The starting design is an antibody Fv modelled against UPF0102 protein B5F81_07885 from Muribaculaceae. Its light chain (LC) lies mainly along a helical face of the target, while its heavy chain (HC) meets a strand and the C-terminal loop.

Target: MDGRRHSVGKAGEDAAAAYLESLGHEILARGWRNGHLEVDIISETGKYLHFVEVKTRFFPEVTPASAVNRAKMLNMCRAARAYLAMHPASKEVRFDVVAVSANDRGGAIIEYIEDAFLPFF

Starting design: VH: QVQLQESGPGLVAPSQSLSITCTVSGFSLTSNYVNWVRQPPGKGLEWLGMINSGGRTAYNSALKSRLSISKDNSKSQVFLKMNSLHTDDTARYYCARAGQIGMAYWGQGTTVTVSS VL: DIVLTQSPASLSASVGETVTITCRASGNIEVFVAWYQQKQGKSPQLLVYYADFLADGVPSRFSGSGSGTQYSLKINSLQPDDFGSYYCQHFYDPPWTFGGGTKLEIK

Modelled complex:
């Protein structure tokens, strides 16, 4: 069993999807792509269509955080527009983050951050 | 259900300080930003500042020297303090939750009159 | 600071008309723009976010558009309930700012 070298991306995405389903989300797509646009999970709830990024790292690298985060937010907006052009819906769009990490005992710690693509400063 | 409610002094004398409390429910201050916005009578909206989830603040450049925003996460309260009041500070003061989509949730506002 | 110049400052229109309000930013704010409606004596209400997404419950006769430094709010087939004040607001680099507002009055 190769757990420590396993891709955190796949395992993290599986855990995130299961967690969202436990909250009542219907998963519409995983690993959605349109050209260079990518979304890890697209889900829906009663009023909302969720575009979810799964993060598997708690300690951000030191970079100009505002510039990097704005580019990500802009790309998520572009992805939402592309998705809705293909799958029209009358639901409000949400951009969420699910952060997944391993605890010291080999389990998963999940933090769901609704409305996560907030303006940076 | 997301709610915000402002509580302020109503009438304040010039040169004194203003303190307004925003009490929130239906969301956590540790994962959300709160903004303060005011509106003088008959005038437009003016952004005053905000406090992010981690407690960092940003302020309106013209008012920065007189403003202080703080919060108490455990009490679900955000505080606005403004020093050295002028009659021009007469306005309705709002708190609003800032999210990815702007300010979708606003308090009803509280009117502060600065007068002798 | 990024300044939003909103025009017109006031506008008279009749029920059934189509109106357009514009918001020009002094620097590129990429689509980080919201539009608010405020009726007399009430708190502002979010209409449009990320330049062109409608908030929950907003009728489809409202639409937003724009990119870069130029943004617009269009209201098709005005209804009596649409009269009031409209504000654009950016949420790019702080400090955040509002446009000066547009008062939409019935003719």
């Amino acid at each position: 069993m190769d757990g420590r070298r396993h891709s955190v991306g796949k395992a993290g995405e599986d855990a995130a999807a299961a967690y969202l389903e436990s909250l009542g989300h219907e998963i519409l797509a995983r690993g959605w792509r349109n050209g260079h646009l990518e979304v890890d999970i697209i889900s829906e709830t009663g009023k909302y269509l969720h575009f979810v990024e799964v993060k598997t790292r708690f300690f951000p690298e030191v970079t100009p955080a505002s510039a990097v985060n704005r580019a990500k937010m802009l790309n998520m907006c572009r992805a939402a527009r592309a998705y809705l052009a293909m799958h029209p819906a009358s639901k409000e769009v949400r951009f969420d983050v699910v952060a997944v990490s391993a605890n010291d005992r080999g389990g998963a710690i999940i933090e769901y951050i609704e409305d996560a693509f907030l303006p940076f400063f | 259900q997301v709610q915000l409610q402002e509580s302020g002094p109503g009438l304040v004398a010039p040169s004194q300080s203003l303190s307004i409390t925003c009490t929130v429910s239906g969301f956590s201050l540790t994962s959300n930003y709160v903004n303060w916005v005011r509106q003088p009578p008959g005038k437009g909206l003016e952004w005053l500042g905000m406090i992010n989830s981690g407690g960092r603040t940003a302020y309106n450049s013209a008012l920065k020297s007189r403003l202080s925003i703080s919060k108490d996460n455990s009490k679900s309260q955000v505080f606005l303090k403004m020093n050295s009041l002028h009659t021009d500070d007469t306005a309705r003061y709002y708190c609003a939750r800032a999210g990815q989509i702007g300010m979708a949730y606003w308090g009803q506002g509280t009117t502060v009159t600065v007068s002798s | 600071d990024i300044v939003l110049t909103q025009s017109p400052a006031s506008l008279s229109a009749s029920v059934g008309e189509t109106v357009t309000i514009t918001c020009r930013a002094s620097g590129n704010i990429e689509v980080f723009v919201a539009w608010y409606q405020q009726k007399q004596g009430k708190s502002p209400q979010l209409l449009v976010y990320y330049a062109d997404f409608l908030a929950d419950g907003v009728p489809s006769r409202f639409s937003g558009s724009g990119s870069g430094t130029q943004y617009s709010l269009k209201i098709n087939s005005l209804q009596p309930d649409d009269f009031g004040s409209y504000y654009c607001q950016h949420f790019y680099d702080p400090p955040w700012t509002f446009g000066g507002g547009t008062k939409l009055e019935i003719k």

All structures and outcomes here are computed, and none has been checked by experiment. Numbering is sequential along each chain. Binder residues are marked HC or LC, and unmarked ones belong to the target.

LC Tyr50 and LC Phe53 rest on the helix, where LC Asp52 pairs with Arg81 and LC Asp93 with Arg70. HC Arg97 and HC Gln100 engage Asp115, and HC Tyr33 covers Leu118 and Phe121.

## Candidate 1

HC Arg56Asn and LC Tyr49Ser together decrease predicted affinity. The CDR-H2 arginine lies against Phe121, while the framework tyrosine touches Glu92 and hydrogen-bonds to the Val93 backbone. Shorter side chains may miss these partners, but the variant has no reliable pose and neither swap is isolated.

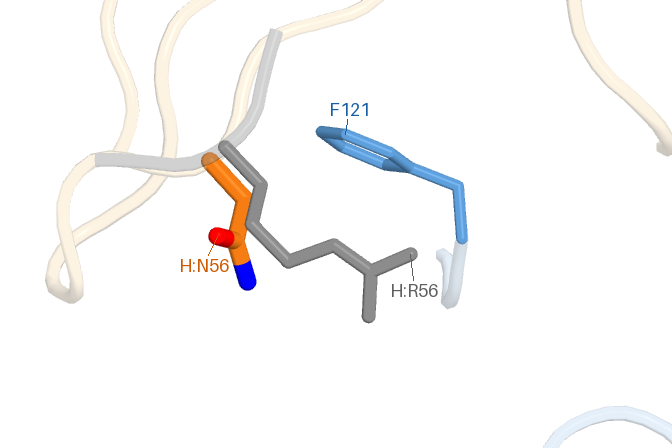
HC Arg56Asn beside Phe121 on the earlier pose, with the old side chain gray, the new one orange and the target blue. Each close-up shows one of several predicted models, with close polar atoms joined by dashes; the description keeps to bonds found in a majority of the models.

## Candidate 2

With LC Phe32Leu and LC Phe53Gln, predicted affinity holds steady, so the start remains the running best. The pose shifts, and LC position 32 trades Arg70 and Met73 for Cys77 and Pro119. The glutamine only grazes Arg81 and Leu84, where the ring had packed. A new salt bridge from HC Arg97 to Glu92 may help offset this and two lost hydrogen bonds to the strand.

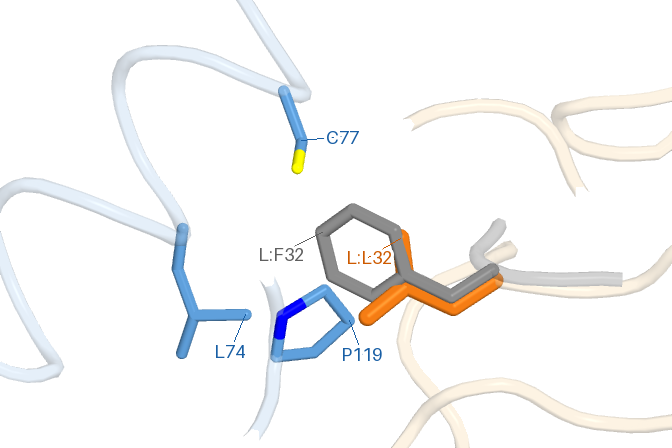
LC Phe32Leu on the new pose, near Leu74, Cys77 and Pro119.

## Candidate 3

LC Tyr50Asp sharply decreases predicted affinity. The CDR-L2 tyrosine covers Met73, Cys77 and Phe95, and the variant cannot be placed with confidence. A short, charged side chain is probably a poor match for this nonpolar patch.

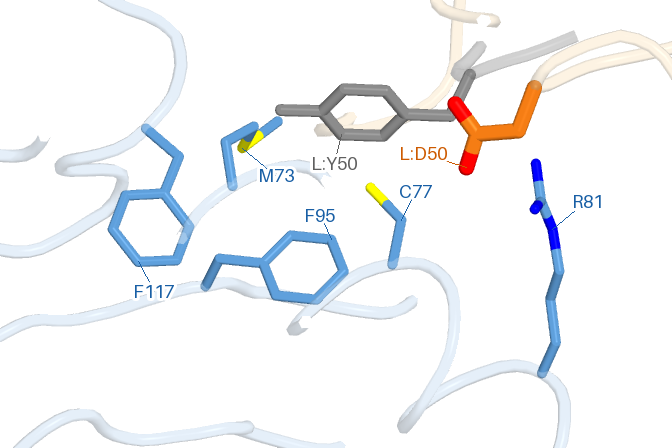
LC Tyr50Asp among Met73, Cys77, Arg81, Phe95 and Phe117.

## Candidate 4

After LC Asp93Leu, predicted affinity decreases. Leucine cannot make the CDR-L3 aspartate's salt bridge to Arg70, a plausible cause, although the variant's pose is uncertain.

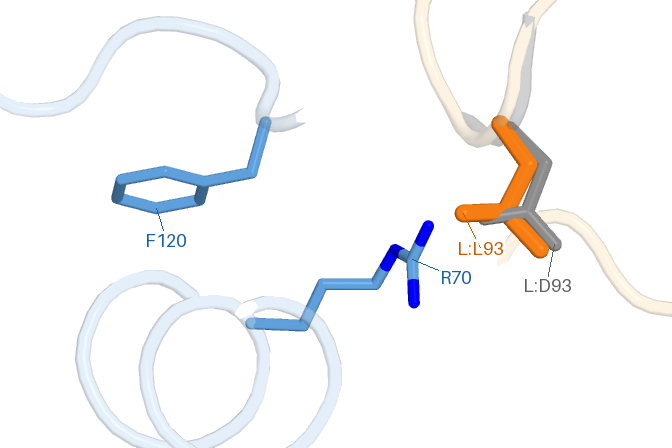
LC Asp93Leu on the earlier pose, near Arg70 and Phe120.

## Candidate 5

HC Arg97Thr brings a large decrease in predicted affinity. This CDR-H3 arginine pairs with Asp115 but also sits near the like charge of Arg94. Losing the salt bridge seems to outweigh any relief from repulsion, though no dependable pose emerges to check this.

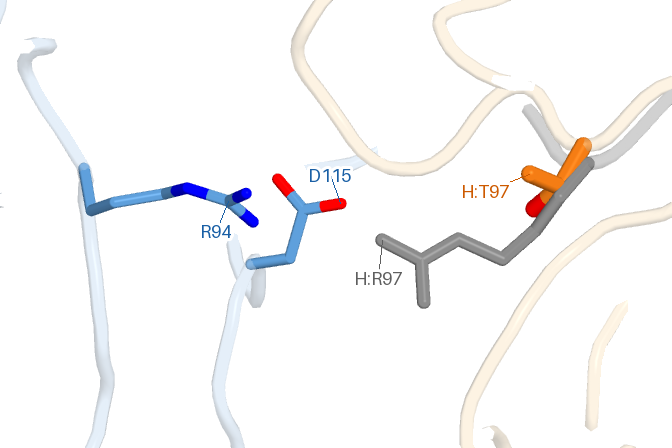
HC Arg97Thr on the earlier pose, with Arg94 and Asp115.

## Candidate 6

Combining HC Gly99Ala with LC Tyr50Asp decreases predicted affinity steeply. The CDR-H3 glycine only brushes Asp115, Leu118 and Pro119, and the variant's placement is unresolved. The LC swap does similar damage alone, so the alanine's effect is unknown.

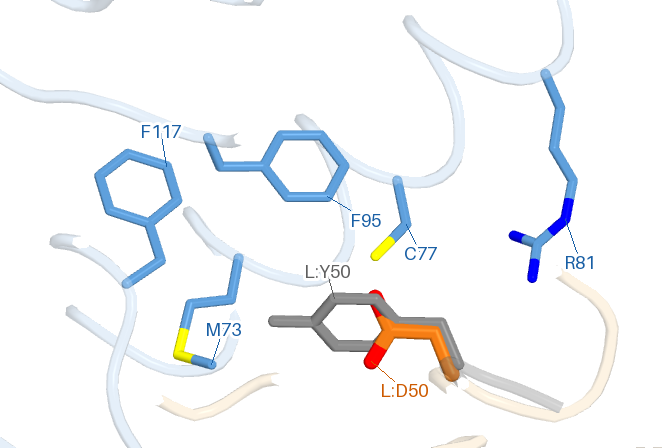
LC Tyr50Asp on the earlier pose, facing Met73, Cys77, Arg81 and Phe95.

## Candidate 7

With HC Ala104Asn and LC Phe91Arg, predicted affinity increases, and both swaps enter the running best. The CDR-H3 asparagine hydrogen-bonds to Glu92, where alanine had no steady partner. The CDR-L3 arginine keeps little of the phenylalanine's contact with Pro119.

The pose also moves. The HC Ser31 backbone now bonds to Arg94 and HC Tyr33 engages Asp115, while HC Gln100 loses its bond to the Phe95 backbone and LC Phe32 leaves Met73. An amide suits a neighbouring carboxylate, but neither swap can be credited alone.

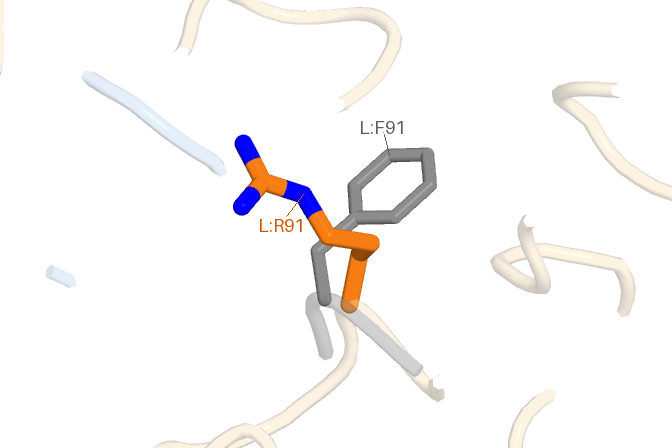
LC Phe91Arg on the new pose, with no target residue close enough to draw.

## Candidate 8

LC Phe53Leu increases predicted affinity and is carried forward. In CDR-L2, leucine retains the ring's contacts with Arg81 and Ala85 but gives up Leu84, and HC Tyr33 loses its hold on Asp115. A smaller nonpolar side chain may fit the helix more easily, but the contacts do not explain the gain.

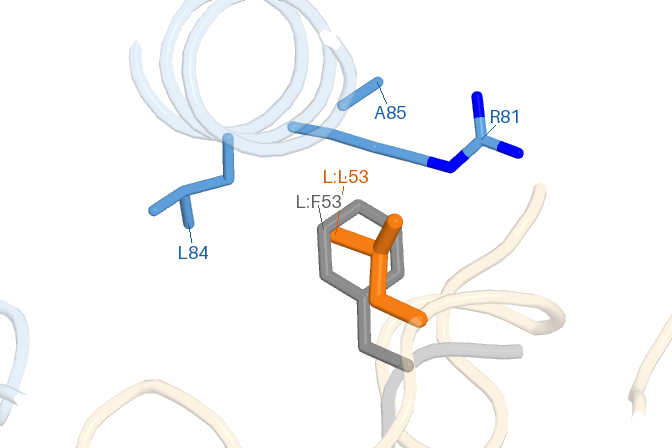
LC Phe53Leu against Arg81, Leu84 and Ala85.

## Candidate 9

LC Asp93Glu decreases predicted affinity. Glutamate preserves the Arg70 salt bridge and adds contact with Phe120, while HC Asn32 gains a hydrogen bond to Arg94. None of this accounts for the drop, though a longer, more flexible side chain may cost more to hold in place.

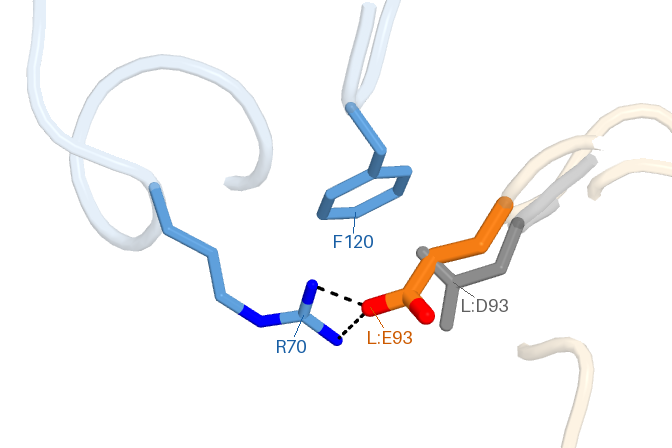
LC Asp93Glu with Arg70 and Phe120.

## Candidate 10

On making LC Phe32Ile, predicted affinity decreases greatly. The CDR-L1 ring spans Leu74 and Cys77, whereas isoleucine reaches only Leu74. Despite some new packing elsewhere, LC Glu30 loses its salt bridge to Arg78 and LC Val31 leaves Arg81. Branching next to the backbone may unsettle the loop here.

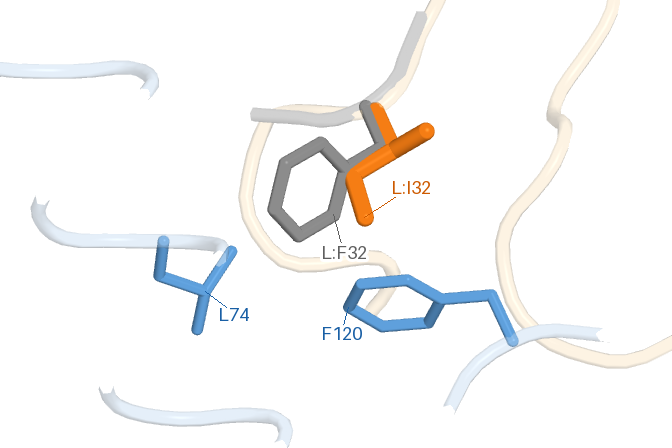
LC Phe32Ile on the new pose, near Leu74 and Phe120.

## Candidate 11

HC Asn32Tyr gives a decrease in predicted affinity. The CDR-H1 asparagine hardly reaches Arg94, while tyrosine hydrogen-bonds to Tyr48 and lies against both it and Glu92. These added contacts leave the result unexplained.

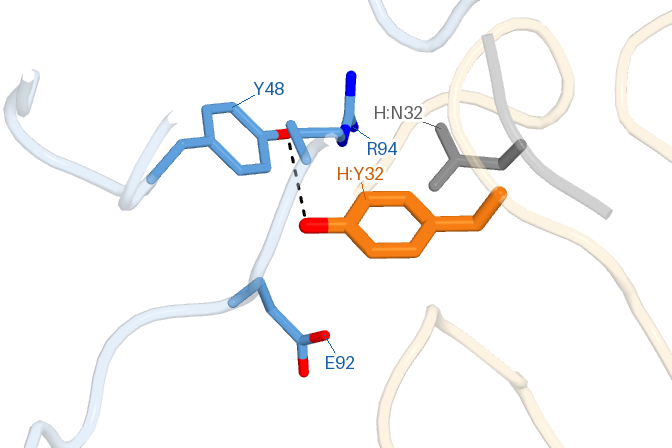
HC Asn32Tyr with Tyr48, Glu92 and Arg94.

## Candidate 12

With LC Val31Leu, predicted affinity decreases. Both side chains rest on Arg81 from CDR-L1. HC Asn32 gains a bond to Arg94 and LC Phe32 reaches Pro119, so the contacts offer no clear cause.

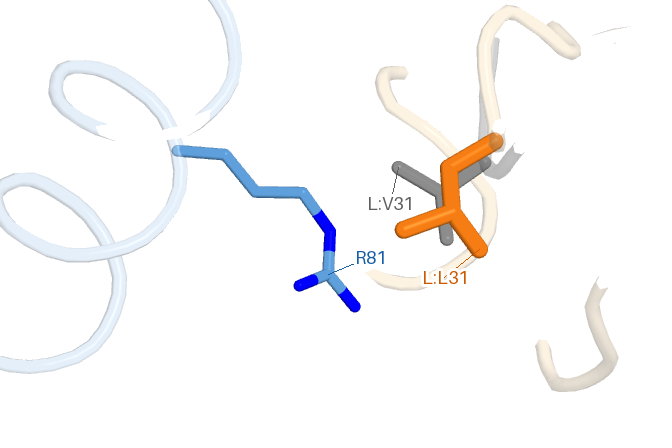
LC Val31Leu beside Arg81.

## Candidate 13

LC Val31Tyr leaves predicted affinity about level and is not kept. The ring touches Arg81 as valine does, and its extra bulk finds no new partner.

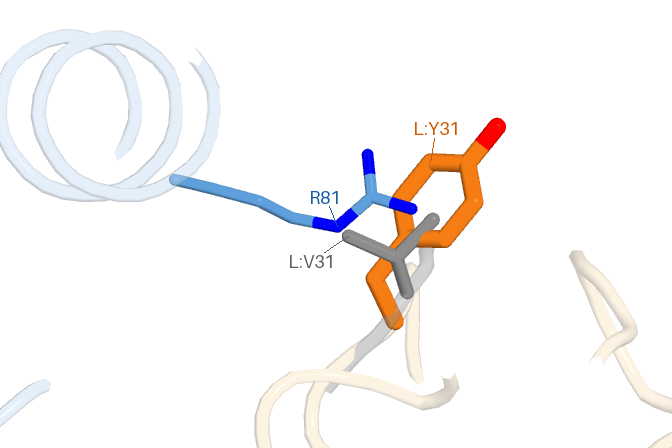
LC Val31Tyr beside Arg81.

## Candidate 14

After LC Tyr92Met, predicted affinity is essentially unchanged, and the running best stands. Methionine maintains the CDR-L3 contact with Phe120, suggesting that a flexible nonpolar chain can stand in for the ring.

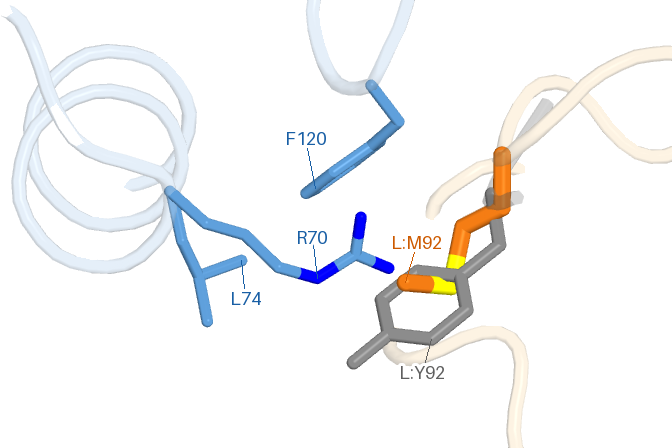
LC Tyr92Met among Arg70, Leu74 and Phe120.

## Candidate 15

LC Val31Ile increases predicted affinity and joins the running best. Isoleucine extends valine's contact with Arg81 to Cys77 and Arg78, while LC Glu30 settles on Leu74 and LC Leu53 on Leu84. It adds a carbon while keeping valine's branch near the backbone, which leucine and tyrosine lack, so shape probably matters more than size.

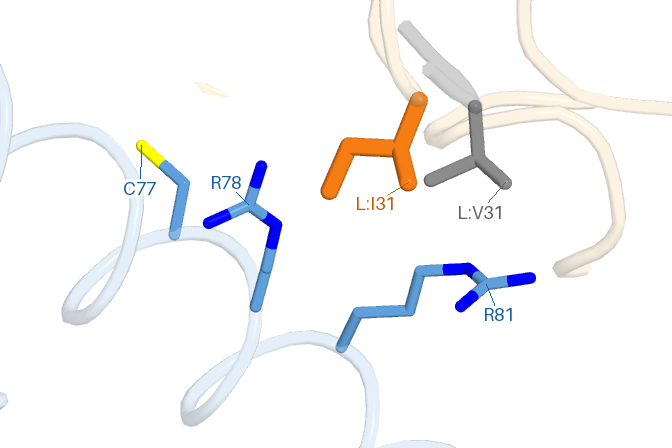
LC Val31Ile against Cys77, Arg78 and Arg81.

## Candidate 16

HC Arg56Lys makes little difference to predicted affinity, so arginine stays. Either lies against Phe121, probably because both offer the ring a long aliphatic stem.

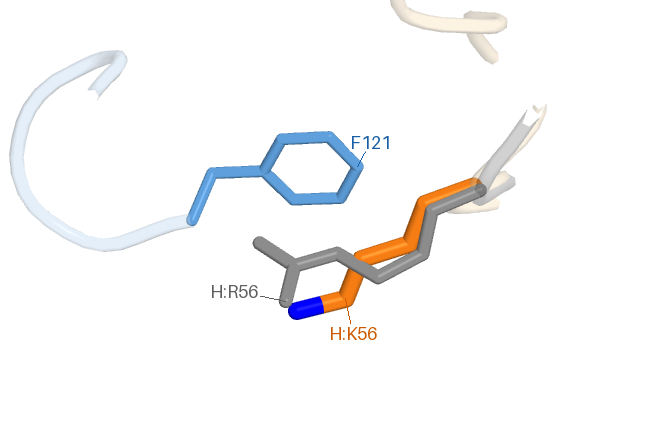
HC Arg56Lys beside Phe121.

## Candidate 17

Pairing LC Tyr49Ala with LC Tyr92Asp decreases predicted affinity. The alanine loses only a faint touch on Leu84. The aspartate turns a hydrogen bond with Arg70 into a salt bridge but abandons Phe120. Despite gains elsewhere, LC Phe32 also leaves Phe120, and HC Gln100 and LC Trp96 leave Leu118. Poorer coverage of this loop may be responsible, though the swaps cannot be separated.

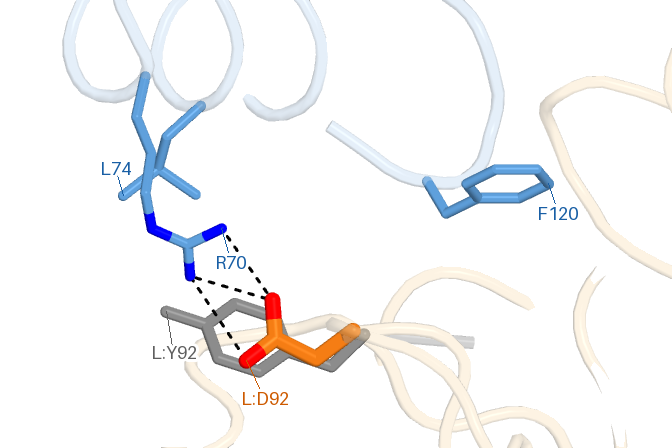
LC Tyr92Asp among Arg70, Leu74 and Phe120.

## The resulting design

Candidate 15 is the overall best, with predicted affinity far above the start and a confidently modelled interface. It carries HC Ala104Asn, LC Val31Ile, LC Phe53Leu and LC Phe91Arg.

Final design: VH: QVQLQESGPGLVAPSQSLSITCTVSGFSLTSNYVNWVRQPPGKGLEWLGMINSGGRTAYNSALKSRLSISKDNSKSQVFLKMNSLHTDDTARYYCARAGQIGMNYWGQGTTVTVSS VL: DIVLTQSPASLSASVGETVTITCRASGNIEIFVAWYQQKQGKSPQLLVYYADLLADGVPSRFSGSGSGTQYSLKINSLQPDDFGSYYCQHRYDPPWTFGGGTKLEIK

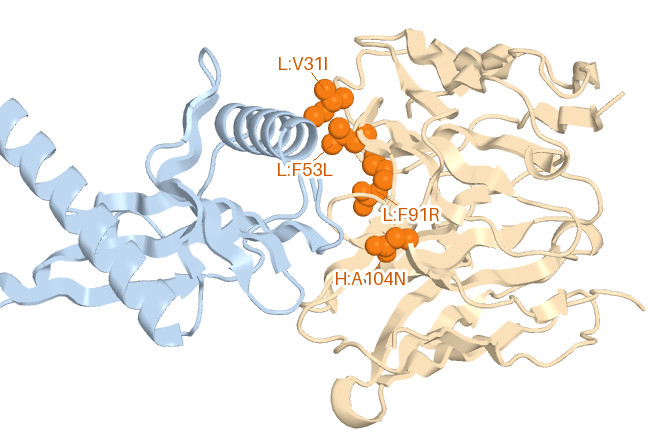
The final complex, with the target pale blue, the binder pale orange and the changed side chains as orange spheres.

Along the target's helix, the predictions favor well-fitted hydrophobic side chains: LC Ile31, LC Phe32, LC Tyr50 and LC Leu53. Acidic residues flank them, with LC Glu30 meeting Arg78, LC Asp52 meeting Arg81 and LC Asp93 meeting Arg70. The target's own acids take basic or hydrogen-bonding partners, HC Arg97 and HC Asn104 at Glu92, and HC Tyr33 and HC Gln100 at Asp115. Phe120 and Phe121 accept more variety, with tyrosine or methionine at LC 92 and arginine or lysine at HC 56.

The predictions most strongly disfavor aspartate at LC 50, threonine at HC 97 and isoleucine at LC 32. They also argue against leucine or glutamate at LC 93, leucine at LC 31 and tyrosine at HC 32. On this surface, neither a conservative swap nor an extra contact assures higher predicted affinity.